# Nanobody mutations at the surface of a GGDEF domain-containing protein

The target is a bacterial GGDEF domain-containing protein.

Target sequence: MNEKKSSEDKSNVVVKLNEQIKELTKMLEERERQLSEALKTIKKIINTDPLTGIYNRKAFEKLLKKEISFAKRHNLPLSAAMIDIDHFKNINKKYGHEEGDKILKNFAKTLLKSIRQEDILARYTGDQFALIYPNTQVEFALLACDRIRQKIEKKKFRNVNLKITASFGITQLLNEDDSKTIIKRASEALYTAKRKGGNLCKIK

Starting nanobody, numbered sequentially along the chain: QVQLVESGGGLVQPGRSLRLSCAASGYSVRFYTMAWYRQAPGKQRELVASIRADGSTNYADSVKGRFTISRDNGKNTVYLQMNSLKPEDTAVYYCNVEAYDYWGQGTQVTVSS

All structures here are computer models, and the binding outcomes are predicted from them rather than measured.

## Contacts across the three CDR loops

Trial 1 introduces Y32R and D101E into the starting nanobody, and the variant scores far below this parent. In the parent, Y32 in CDR1 rests against target L142, and D101 in CDR3 forms a salt bridge with target K196. The variant cannot be placed reliably on the target. Arginine may be a poor partner for leucine, while glutamate keeps the charge but shifts its reach; either could be responsible.

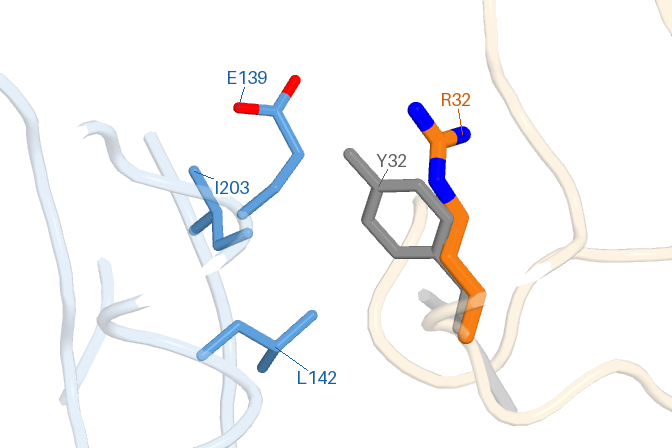
Y32R near target E139, L142 and I203, overlaid on the parent's pose, with the old side chain gray, the new one orange and target residues blue. The close-ups each come from a single predicted structure, whose polar contacts are dashed; only those that persist from model to model count as bonds in the text.

With R30K and R52L, trial 2 outperforms the parent in silico. Binder position 30 in CDR1 makes no lasting contact as either residue. In CDR2, R52 lies close to the similarly charged target R149, whereas L52 packs against target Q150. Relief of charge repulsion is the likeliest explanation, although R52L is not tested alone. Both mutations are carried forward.

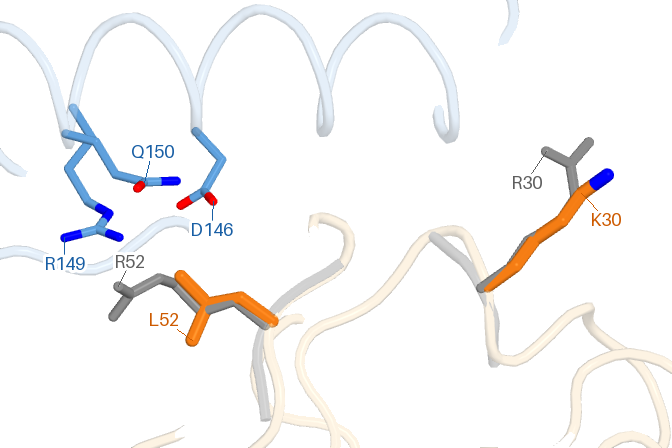
R52L and R30K, shown with target D146, R149 and Q150.

## CDR3 and the target's C-terminal strand

Trial 3 combines A99R with D101G and underperforms the parent by a wide margin in silico. Binder A99 sits against target L142 and I203, and its backbone hydrogen-bonds to that of I203. A long, charged arginine probably fits poorly in this nonpolar spot, and glycine at 101 cannot form the salt bridge to target K196. No dependable binding mode emerges.

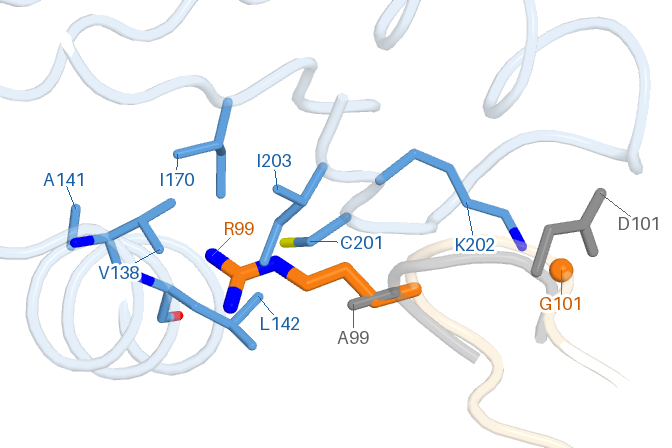
A99R and D101G on the parent's pose, with target residues including L142, C201, K202 and I203.

F31P and D101F, in trial 4, yield a variant that scores well below the parent. The ring of binder F31 in CDR1 covers target E139, F140 and L143. Proline offers much less surface and constrains the loop, while phenylalanine at 101 removes the charge facing target K196. Either change could explain why the modeled complex becomes uncertain.

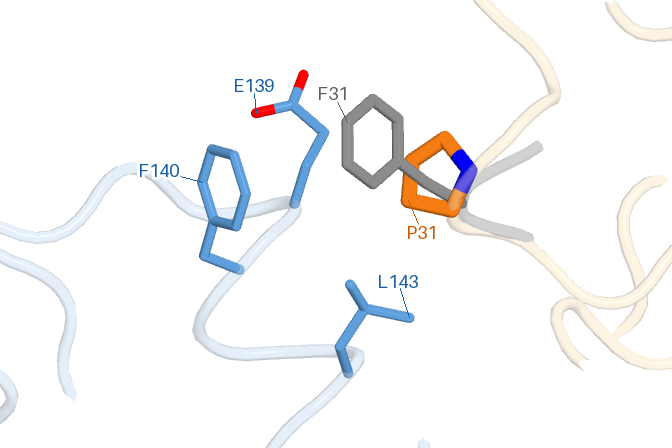
F31P superimposed on the parent's pose beside target E139, F140 and L143.

In trial 5, D54Q with Y100T underperforms heavily in silico. The parent's D54 in CDR2 only grazes target Q150, while its Y100 in CDR3 lies against target I203. The shorter, polar threonine may cover that isoleucine poorly. However, the variant has no trustworthy pose, and an effect of D54Q cannot be excluded.

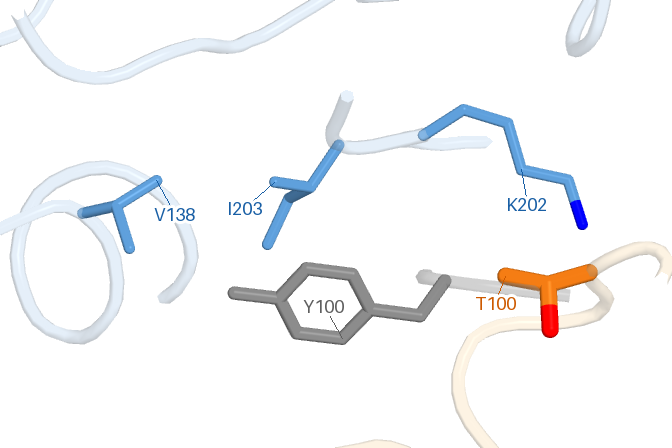
Y100T on the parent's pose, near target V138, K202 and I203.

Trial 6 pairs F31L with E98R and scores far below the parent. Leucine keeps binder position 31 hydrophobic but lacks the flat ring that spans target E139, F140 and L143. Binder E98 in CDR3 contacts target L200 and makes a backbone hydrogen bond with K202, so reversing its charge near that lysine may also be costly. The variant's placement is unresolved, and the two effects cannot be separated.

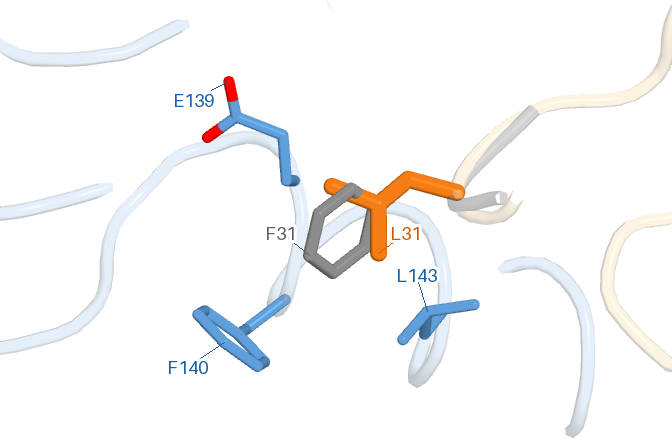
F31L overlaid on the parent's pose, with target E139, F140 and L143.

The S56N and Y100L variant of trial 7 scores above the parent. Binder S56 in CDR2 has no persistent contact, whereas N56 hydrogen-bonds to target Q150, and binder D54 now does so too. L100 preserves the packing against target I203, so an aromatic ring appears unnecessary there. The added bonds to the glutamine plausibly explain the gain, though the leucine may contribute. This variant becomes the parent.

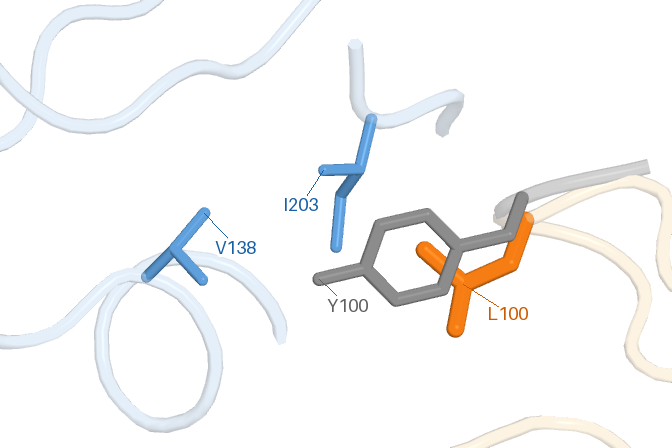
Y100L next to target V138 and I203.

## CDR1 and the helix around target E139

Trial 8 makes Y27L and Y32I, both in CDR1, and falls far below the parent's score. Binder Y27 has no regular contact with the target, but Y32 now lies against both E139 and L142 of the target. Isoleucine lacks tyrosine's reach and hydroxyl group, which may matter at a site that is partly polar. The variant has no reliable pose, and Y27L could also affect the loop's shape.

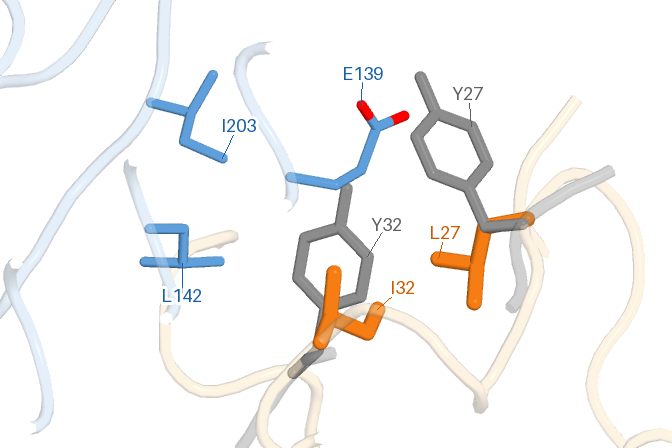
Y32I and Y27L, shown with target E139, L142 and I203.

D54A and A99Y together, in trial 9, strongly underperform the parent in silico. Alanine at binder position 54 cannot make the side-chain hydrogen bond to target Q150. Tyrosine at 99 adds a large ring where the nanobody's backbone meets target I203, possibly forcing the chains apart. The model does not settle on a convincing complex.

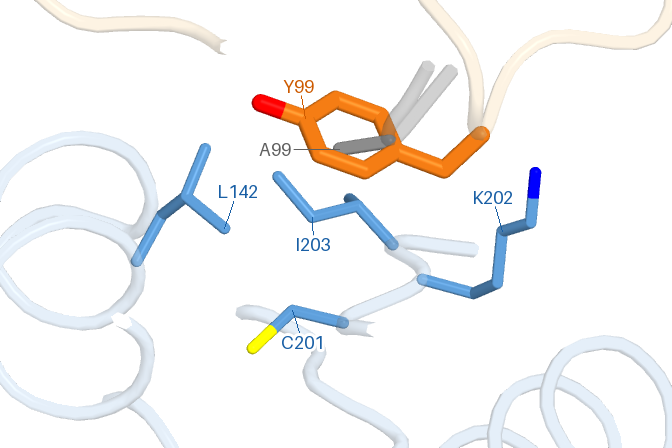
A99Y on the parent's pose, among target L142, C201, K202 and I203.

Trial 10, carrying F31Y and Y32D, scores much lower than the parent. These adjacent binder rings together cover target E139, F140, L142 and L143. The mutations add a hydroxyl to the first and replace the second with a short acid, which could repel E139 and leave L142 exposed. The pose is uncertain, and the cost of F31Y alone remains unknown.

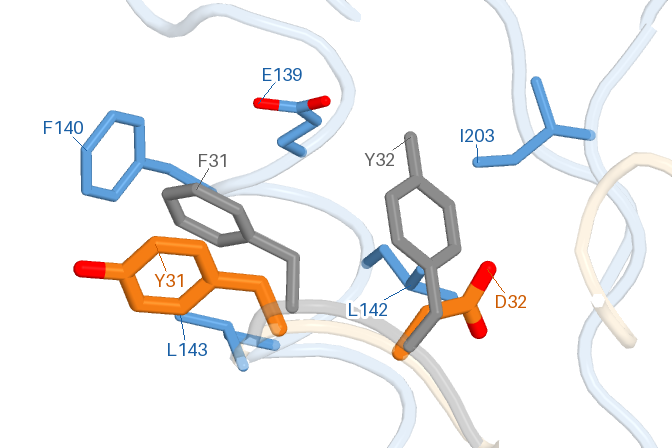
F31Y and Y32D superimposed on the parent's pose, with target E139, F140, L142, L143 and I203.

In trial 11, Y27V and S28R outperform the parent in silico. Neither original CDR1 residue contacts the target consistently, and V27 does not either. Binder R28, however, forms a salt bridge with target E139. This new charge pair, added beside the existing aromatic contacts, probably accounts for the gain. Both mutations are retained.

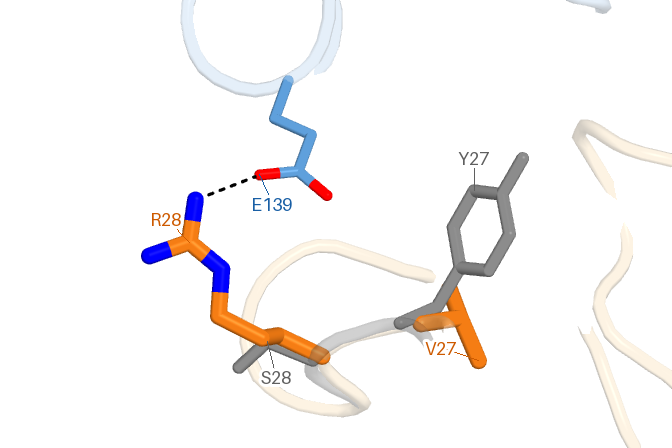
S28R and Y27V, shown with target E139.

## The region around target Q150 and its neighboring contacts

Trial 12 tests N56Y with A99E, and the result scores far below the parent. Binder Y56 loses the hydrogen bond to target Q150 and finds no stable replacement. E99 keeps the contacts with target L142 and I203, including the backbone bond, and also reaches C201, but it brings a charge into nonpolar surroundings. Elsewhere, binder L52 no longer packs on target Q150, nor binder E98 on target L200, suggesting that the wider fit is disturbed.

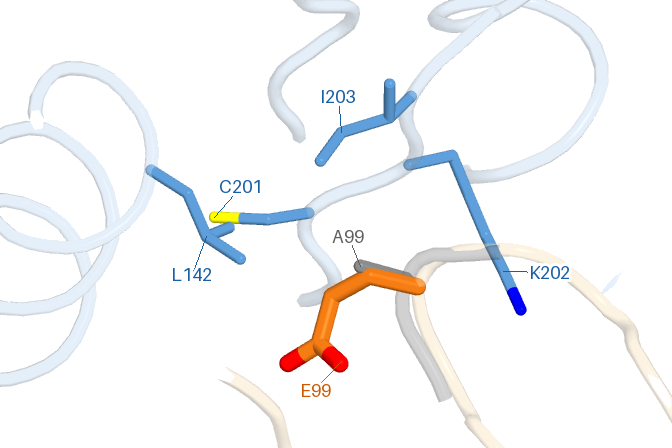
A99E among target L142, C201, K202 and I203.

With D54S and A99Y, trial 13 underperforms the parent by a large margin in silico. Serine can hydrogen-bond, but it is shorter than binder D54 and may not reach target Q150. As in trial 9, tyrosine replaces the small alanine facing target L142 and I203, and no credible pose results. Crowding at position 99 is a reasonable inference, although both trials also remove D54.

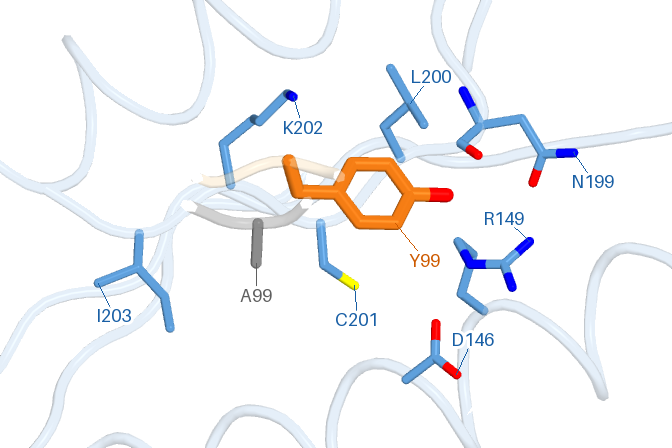
A99Y overlaid on the parent's pose, with target residues including D146, R149, C201 and I203.

R28K and T33I, the CDR1 mutations of trial 14, score well below the parent. Binder K28 keeps the positive charge but loses the salt bridge to target E139, perhaps because it lacks arginine's length and forked tip. Binder T33 brushes target D146, and the nonpolar I33 makes only glancing contact with D146 and R149, a charged pair ill suited to it. The hydrogen bond from binder N56 to target Q150 also disappears.

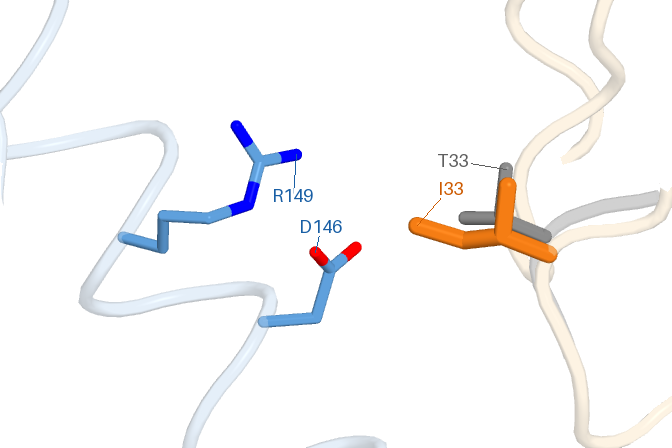
T33I beside target D146 and R149.

Trial 15 introduces K30S and L52Q and underperforms markedly in silico. Binder S30 gives up the faint contact that K30 makes with target L143. Q52 replaces the leucine's packing on target Q150 with a hydrogen bond, but binder D54 and N56 both lose their bonds to that residue. The new glutamine may compete with its neighbors for the same partner.

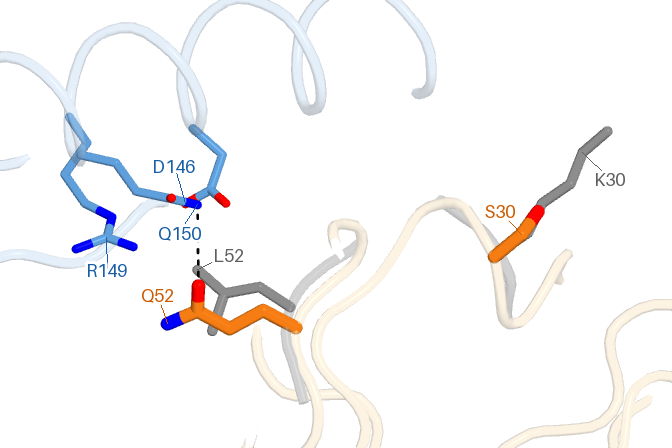
L52Q and K30S, shown with target D146, R149 and Q150.

## The complete interface

The best design is the trial 11 variant, which carries Y27V, S28R, R30K, R52L, S56N and Y100L. It scores far above the starting nanobody, and its interface is modeled with confidence.

Final sequence: QVQLVESGGGLVQPGRSLRLSCAASGVRVKFYTMAWYRQAPGKQRELVASILADGNTNYADSVKGRFTISRDNGKNTVYLQMNSLKPEDTAVYYCNVEALDYWGQGTQVTVSS

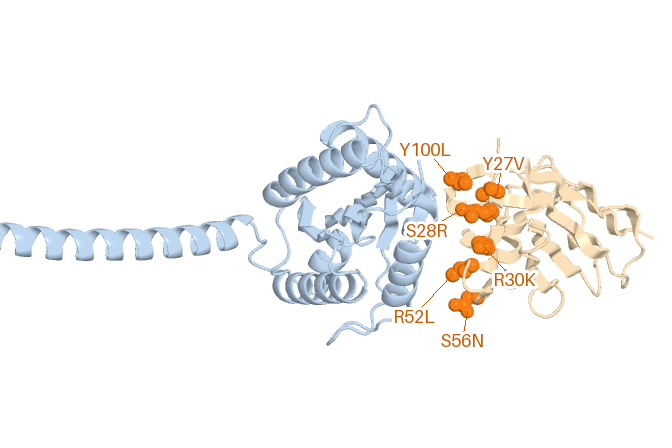
The final complex, with the target pale blue, the nanobody pale orange and side chains that differ from the start as orange spheres.

Because every trial changes two residues, the preferences at individual positions are inferred. In the binder's CDR1, the predictions favor F31 over target E139, F140 and L143, and Y32 against L142 and E139, with which it also forms a hydrogen bond in the final model. An arginine at binder position 28 adds a salt bridge to E139 that lysine does not reproduce.

In CDR2, the models favor surrounding target Q150 with a nonpolar L52 and two short hydrogen-bonding residues, D54 and N56. In CDR3, they favor a small A99, whose backbone pairs with target I203, and a hydrophobic L100 against the same residue. These are flanked by binder E98, contacting target L200 and K202, and binder D101, which finally forms salt bridges with both K196 and K202.

The predictions argue against a positive charge at binder position 52 near target R149, bulky or charged residues at 99, replacing the native rings at 31 and 32, and changing the acids at 98 and 101. They also disfavor gaining one contact with target Q150 at the expense of those already around it.